Interviewer: The target is the integrating conjugative element protein, PFL_4695 family, from Pseudomonas borbori.

Target sequence: MLPVSSALLSPGNIAPRALNMPGLRPFFLLGGDPRSLSWLRENAARLRAMGAVGLAVEVADSEALSRIRATAPDLVIVPVNGDDIAARLRISHYPVLVTATRLDQ

Starting minibinder: SEHEAFIVNFLTLIQKLLSFMREEGYSEEELEMFREAGREYEREFSEEPPPPEEREEYEDLFRNWPNNEGERRRLIRRFLRRARRRR

Predicted complex (target, then binder):
Amino acid sequence: MLPVSSALLSPGNIAPRALNMPGLRPFFLLGGDPRSLSWLRENAARLRAMGAVGLAVEVADSEALSRIRATAPDLVIVPVNGDDIAARLRISHYPVLVTATRLDQ
Amino acid sequence: SEHEAFIVNFLTLIQKLLSFMREEGYSEEELEMFREAGREYEREFSEEPPPPEEREEYEDLFRNWPNNEGERRRLIRRFLRRARRRR
């Protein structure tokens, strides 16, 4: 259901961090903001190669979702409240890529 | 840990299923019931992961997405049944 909002997350910088989460499927968090869209364009090939699922955590309406999806049309991107995931992984900002071994921008 | 990874994967799966339910026209009541069941499962699984066969069920949903609509609907029905039993 749109809109989707995530109170614990905002656009910003994240320092890279090692993870030890064997079996975690790669995913990324983003919004409809310019930083997220630039990042998505720059990283689309990498995200596709690893099969990462996109979680759009701040999406005002269907037009915003369409803009995000159009930026990388071959990726699976779903609108979600990201607060539970953010809390478990201690994440405050997006965009961010999370894999079994690391979390970075 | 593998347990933490399972929980995060499970939360991601729940969100993918909610998105599917919205697209397929499930009612707001059904969405909320599914969320309620998901939260209860998350609490239980945080204390102790589900048996291997149930973990594999969730993994198969991820692996076979989007070619698994029947399996999605079956899992959704199971969650809704759980939520109904609490009413």
């Amino acid at each position: 259901m749109l809109p989707v909002s995530s109170a614990l997350l905002s656009p910003g910088n994240i320092a890279p961090r090692a993870l030890n989460m064997p079996g975690l499927r790669p995913f990324f968090l983003l919004g409809g903001d310019p930083r997220s869209l630039s990042w998505l364009r720059e990283n689309a090939a990498r995200l596709r190669a690893m099969g990462a699922v996109g979680l759009a955590v701040e999406v005002a309406d269907s037009e915003a979702l369409s803009r995000i999806r159009a930026t990388a049309p071959d990726l699976v991107i779903v609108p979600v409240n990201g607060d539970d995931i953010a809390a478990r992984l201690r994440i405050s900002h997006y965009p961010v890529l999370v894999t079994a071994t690391r979390l970075d921008q | 840990s593998e347990h933490e990874a399972f929980i995060v994967n499970f939360l991601t799966l729940i969100q993918k299923l909610l998105s599917f339910m919205r697209e397929e026209g499930y009612s707001e009541e059904e969405l909320e019931m599914f969320r309620e069941a998901g939260r209860e499962y998350e609490r239980e699984f945080s204390e102790e992961p589900p048996p291997p066969e149930e973990r594999e069920e969730y993994e198969d949903l991820f692996r076979n997405w989007p070619n698994n609509e029947g399996e999605r609907r079956r899992l959704i029905r199971r969650f809704l049944r759980r939520a109904r039993r609490r009413r």

All structures and binding effects here are model predictions, and experiments might show otherwise.

The first candidate changes the binder's glutamate 2 to phenylalanine, alanine 5 to tryptophan and valine 8 to methionine. On the target, Glu2 touches Pro22, Ala5 and Val8 share Met21 and Leu24, and Val8 also reaches Phe27 and Leu89. Would this hurt binding?

Designer: Yes, it's predicted to hurt badly, and no reliable bound arrangement emerges. The larger side chains may crowd the interface, though none can be blamed individually.

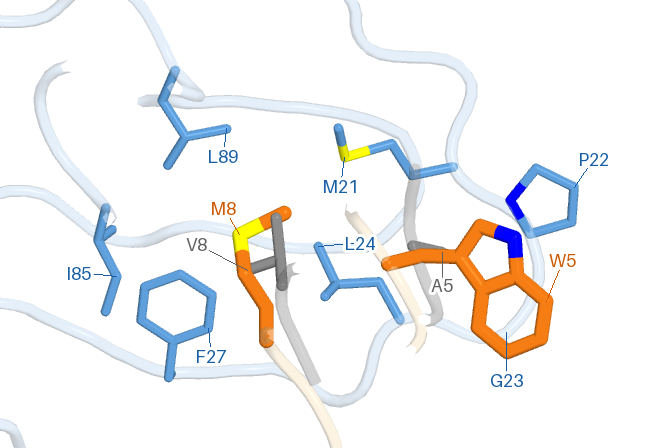
Valine 8 to methionine and alanine 5 to tryptophan, with old side chains gray, new ones orange, and target residues, including Met21, Leu24 and Phe27, blue. Each close-up shows one of several predicted models, with close polar atoms joined by dashes; the discussion ignores those that don't recur across predictions.

Interviewer: Does arginine 63 to lysine, in the binder's third helix, weaken or strengthen the grip? Arg63 sits near the target's similarly charged Arg25.

Designer: Neither, the predicted grip is essentially unchanged. Lysine only grazes Arg25, but the binder's Glu59 loses its salt bridge there, perhaps offsetting any relief. The parent stays.

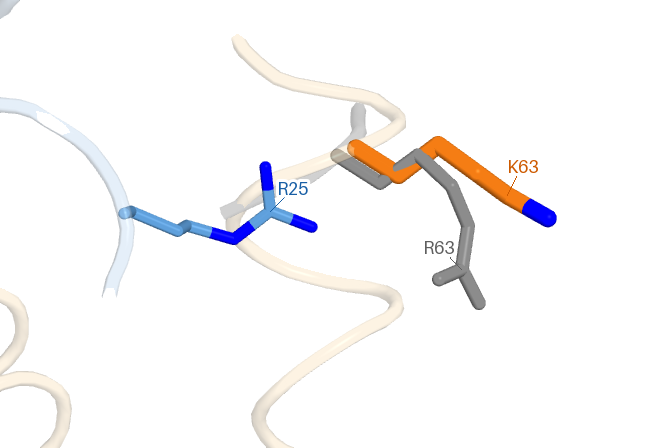
Arginine 63 to lysine beside target Arg25.

Interviewer: How would binding shift with glutamate 4 to aspartate, valine 8 to isoleucine and phenylalanine 62 to methionine? Glu4 brushes target Met21, Val8 occupies its hydrophobic patch, and Phe62 rests against target Arg25.

Designer: It would likely weaken, so the parent remains. Asp4 forms a salt bridge with target Arg88, Ile8 also reaches Arg88, and Met62 still meets Arg25. These contacts don't explain the decline.

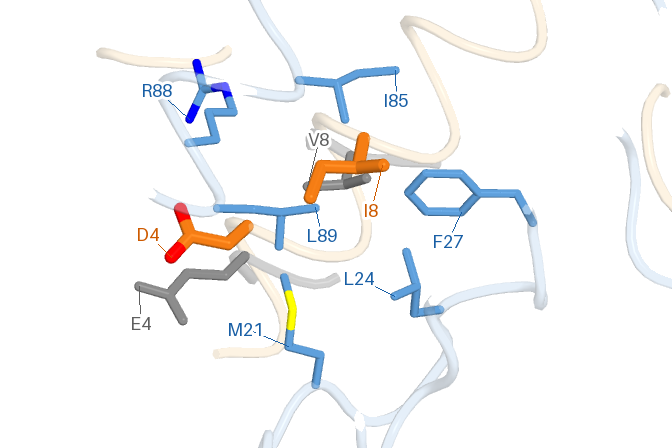
Valine 8 to isoleucine and glutamate 4 to aspartate near target Met21, Phe27 and Arg88.

Interviewer: Would asparagine 9 to isoleucine, lysine 16 to arginine and leucine 31 to valine hurt? Asn9 hydrogen-bonds to the target's backbone at Gly23 and Arg25, Lys16 skims target Val53, Val76 and Val78, and Leu31 has no lasting contact.

Designer: No, likely no real effect, and none is kept. Ile9 gives up the hydrogen bonds but still touches target Leu24, while Arg16 settles against Val78. Losses and gains may cancel.

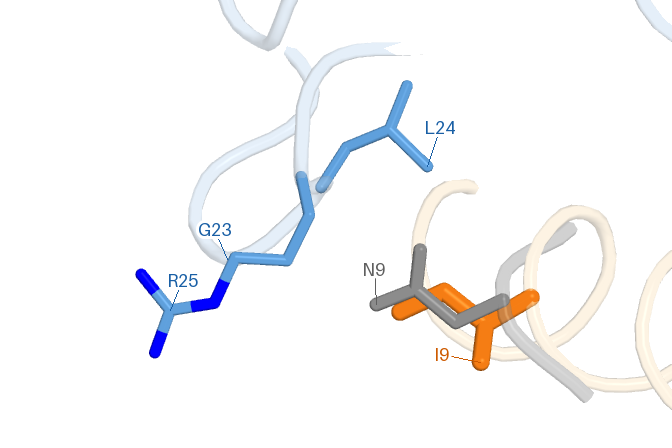
Asparagine 9 to isoleucine beside target Gly23, Leu24 and Arg25.

Interviewer: What does leucine 11 to phenylalanine do to the grip? Leu11, in the first helix, lies against target Asp84 and Ile85.

Designer: It strengthens it in the prediction, making this the parent. Phe11 keeps Ile85 and trades Asp84 for Val80, so the ring probably finds a better hydrophobic fit. The binder's Glu42 also no longer sits close to the like-charged Asp84.

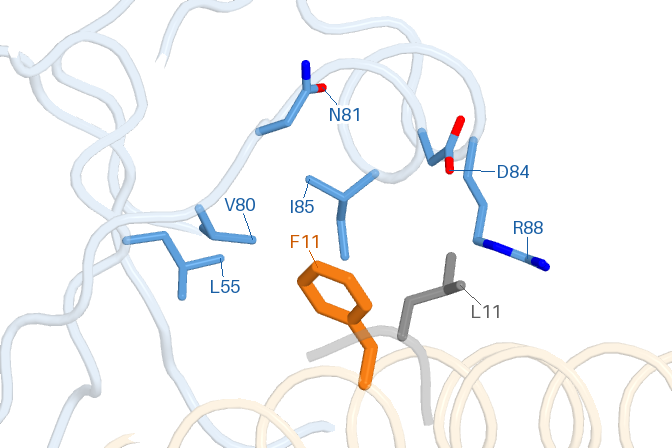
Leucine 11 to phenylalanine among target Val80, Asp84 and Ile85.

Interviewer: How would binding shift with phenylalanine 62 to tyrosine, where the binder's ring meets target Arg25?

Designer: It would probably not shift. Tyrosine makes the same contact, and its hydroxyl appears to add little. Phe62 stays.

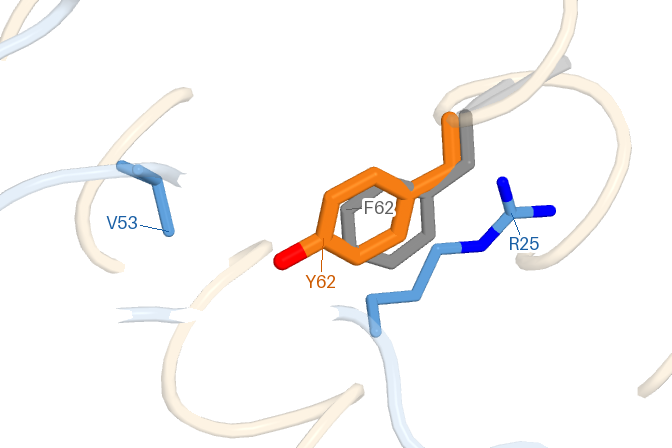
Phenylalanine 62 to tyrosine near target Arg25 and Val53.

Interviewer: Would it hurt to combine that change with asparagine 9 to phenylalanine and glutamine 15 to methionine? Asn9 holds the target's loop backbone, and Gln15 touches target Val78 and Val80.

Designer: Yes, it's predicted to hurt severely, so the set is dropped. Met15 adds target Leu55, but Phe9 loses the hydrogen bonds and Leu24. Since tyrosine alone looks neutral, suspicion falls on the other changes, perhaps the bulky ring at 9.

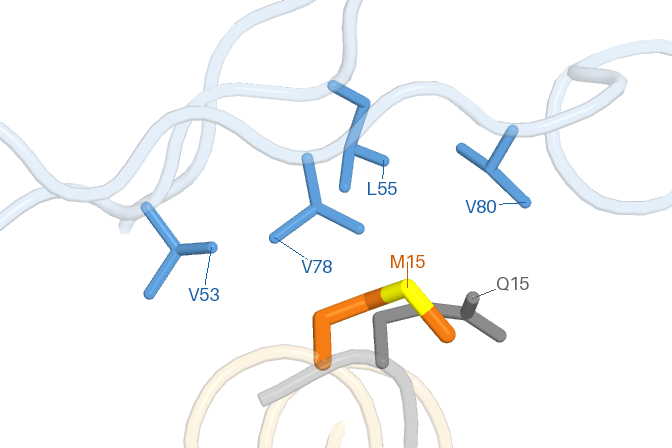
Glutamine 15 to methionine near target Leu55, Val78 and Val80.

Interviewer: Does arginine 22 to isoleucine weaken or strengthen the grip? The binder's Arg22 only just reaches target Met1.

Designer: Neither, by the prediction, and the parent stands. Ile22 has no consistent partner, suggesting this contact contributes little.

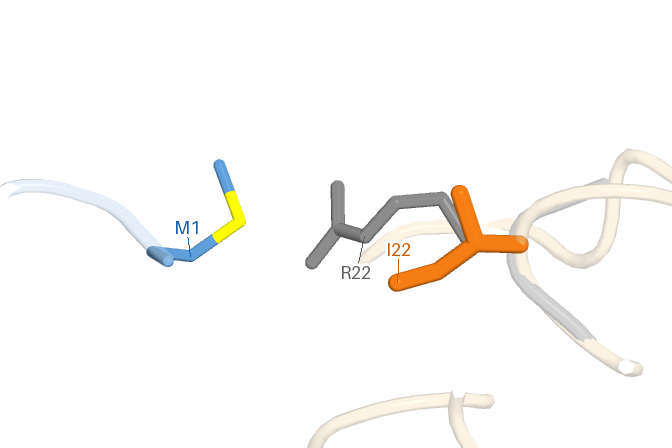
Arginine 22 to isoleucine near target Met1.

Interviewer: How would binding shift with glutamate 4 to methionine, where the binder grazes target Met21?

Designer: It would likely weaken, so Glu4 stays. Met4 lies against Met21 and Arg88, but the binder's Ile7 loses Arg88 and its Glu2 loses target Pro22. Removing a negative charge near Arg88 may also cost something.

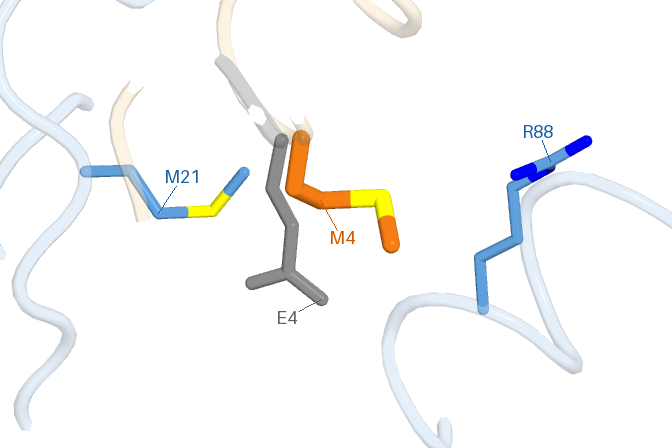
Glutamate 4 to methionine near target Met21 and Arg88.

Interviewer: Would alanine 5 to methionine hurt? Ala5 touches target Met21 and Leu24.

Designer: No, it should help, actually, and this becomes the parent. Met5 lies along target Gly23 and Leu24. The binder's Ser1 and Glu2 release the loop, while its Phe11 and Gln15 reach target Leu55 and its Ser46 hydrogen-bonds to Arg88. The longer, flexible side chain may seat the helix better.

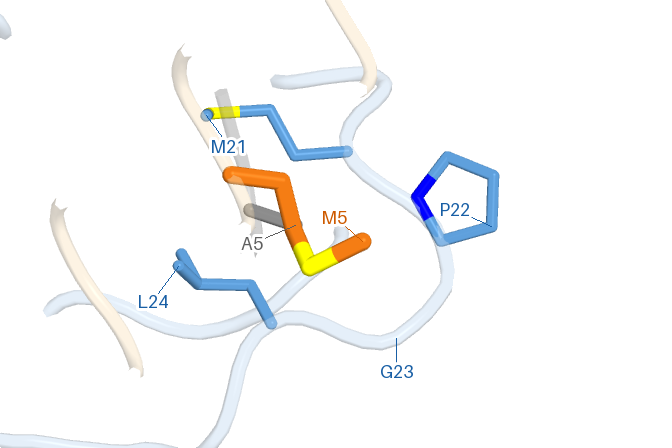
Alanine 5 to methionine along the target loop from Met21 to Leu24.

Interviewer: What does glutamate 56 to arginine do to the grip? Glu56, in the third helix, has no regular target contact.

Designer: The predicted grip is about the same, and the change isn't kept. Arg56 finds no partner either. The binder's Glu59 loses its salt bridge to target Arg25, which seems dispensable.

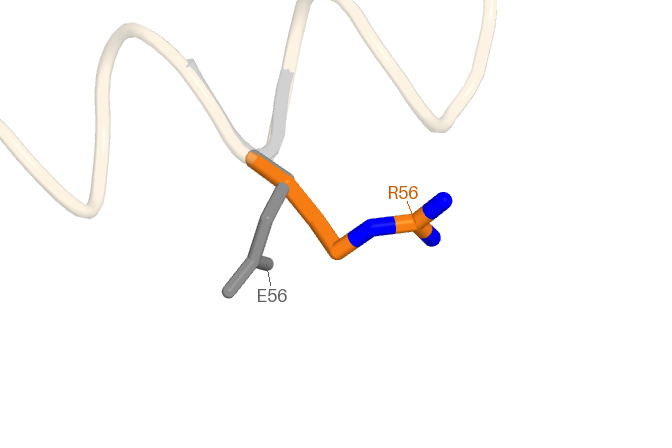
Glutamate 56 to arginine, with no target residue close enough to draw.

Interviewer: How would binding shift with glutamine 15 to glutamate? Gln15 now rests on target Leu55, Val78 and Val80.

Designer: It would likely weaken sharply, so Gln15 stays. Glu15 keeps the valines but loses Leu55. The shape is nearly identical, so the probable cost is stripping water from a charge against a hydrophobic surface.

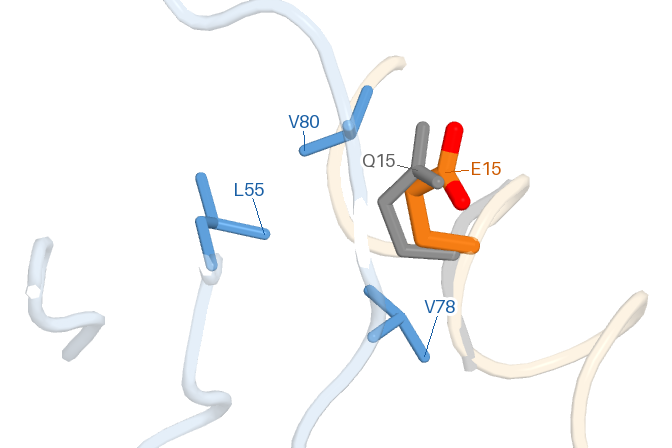
Glutamine 15 to glutamate beside target Leu55, Val78 and Val80.

Interviewer: Would that change hurt alongside isoleucine 7 to phenylalanine and asparagine 9 to valine? Ile7 leans on target Arg88, and Asn9 bonds to the loop backbone.

Designer: Yes, it's predicted to hurt greatly, leaving no dependable binding position, and the parent stays. Glu15 could account for that alone, so we learn little about the others.

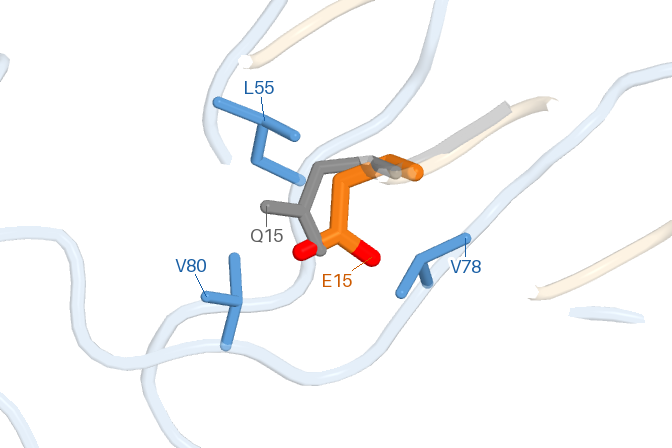
Glutamine 15 to glutamate, laid onto the parent's pose, near target Leu55, Val78 and Val80.

Interviewer: Does asparagine 9 to tryptophan alone weaken or strengthen the grip? Besides its hydrogen bonds, Asn9 touches target Leu24 and Arg25.

Designer: It weakens it drastically in the prediction, with no convincing complex, so Asn9 stays. Tryptophan is probably too large here. The candidate with isoleucine held level without those bonds, so their loss may not be the whole explanation.

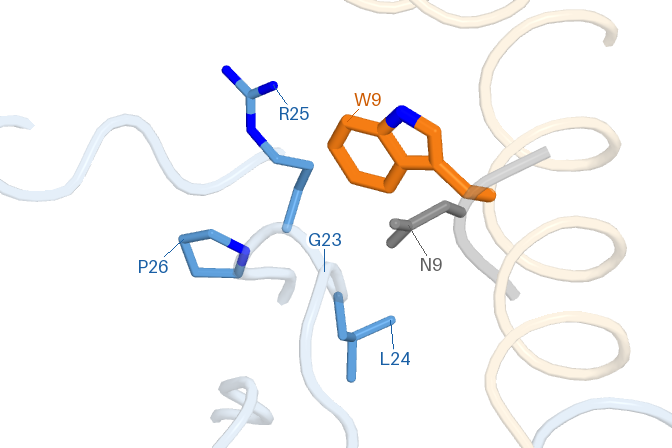
Asparagine 9 to tryptophan beside the target loop from Gly23 to Pro26.

Interviewer: How would binding shift with tyrosine 41 to leucine, serine 46 to aspartate and phenylalanine 62 to tyrosine? Tyr41 has no stable target contact, Ser46 hydrogen-bonds to target Arg88, and Phe62 meets Arg25.

Designer: It would probably strengthen, and all three enter the parent. Asp46 forms a salt bridge with Arg88, as does the binder's Glu4. Leu41 stays off the target and Tyr62 keeps Arg25. Charge pairing is a plausible reason, but no candidate isolates Asp46 or Leu41.

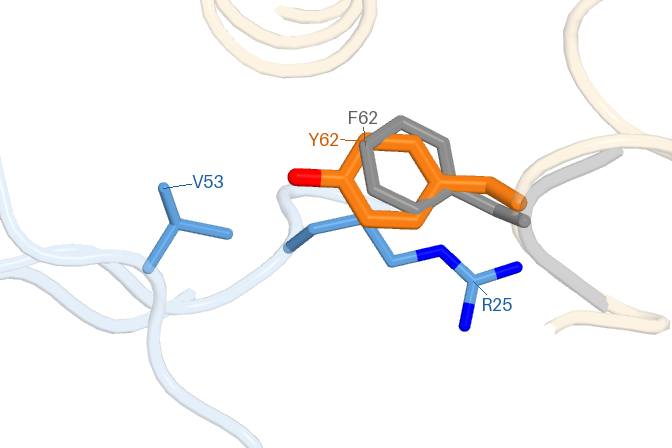
Phenylalanine 62 to tyrosine near target Arg25 and Val53.

Interviewer: Would changing methionine 5 to alanine hurt? Met5 covers target Gly23 and Leu24.

Designer: Yes, it's predicted to hurt, so methionine stays. Ala5 returns to Met21 and Leu24, and the binder's tip regains the loop, but Glu4 loses target Arg88 and Phe11 loses Leu55. This supports the idea that Met5 positions the helix.

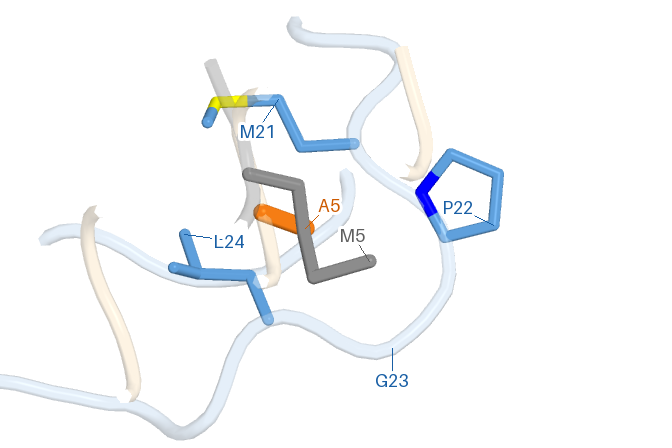
Methionine 5 to alanine along the target loop from Met21 to Leu24.

Interviewer: Which design comes out best overall?

Designer: The current parent, with Met5, Phe11, Leu41, Asp46 and Tyr62. It is predicted to bind far better than the start, with a confidently modelled interface.

Its sequence: SEHEMFIVNFFTLIQKLLSFMREEGYSEEELEMFREAGRELEREFDEEPPPPEEREEYEDLYRNWPNNEGERRRLIRRFLRRARRRR

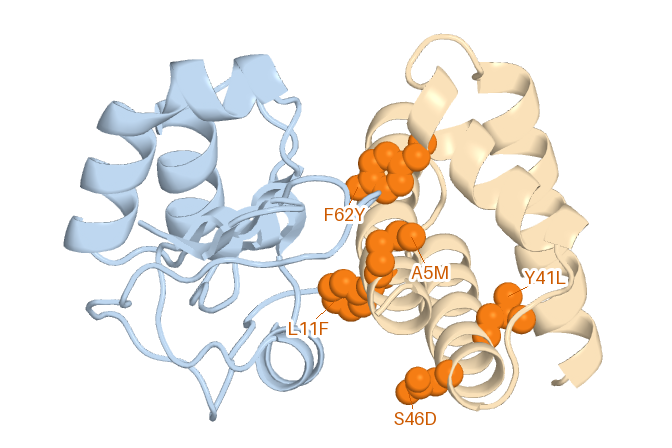
The final complex, with the target pale blue, the binder pale orange and side chains that differ from the start as orange spheres.

Interviewer: What does this target want from a binder?

Designer: The predictions favor a first helix that carries most of the interface. It needs a flexible hydrophobic residue like Met5 along target Gly23 and Leu24, and an aromatic like Phe11 against target Leu55, Val80 and Ile85. The binder's compact Val8 sits by target Leu24, Phe27 and Ile85, and no candidate enlarging it improves matters. A modest side chain like Asn9 suits the loop backbone, and uncharged Gln15 suits the hydrophobic strands. Acidic binder residues at 4 and 46 appear to complement target Arg88, while the changes tried singly at binder positions 22, 56, 62 and 63 matter little.

The predictions argue against a large aromatic at binder position 9, a negative charge at 15, methionine in place of Glu4, and enlarging positions 2, 5 and 8 together.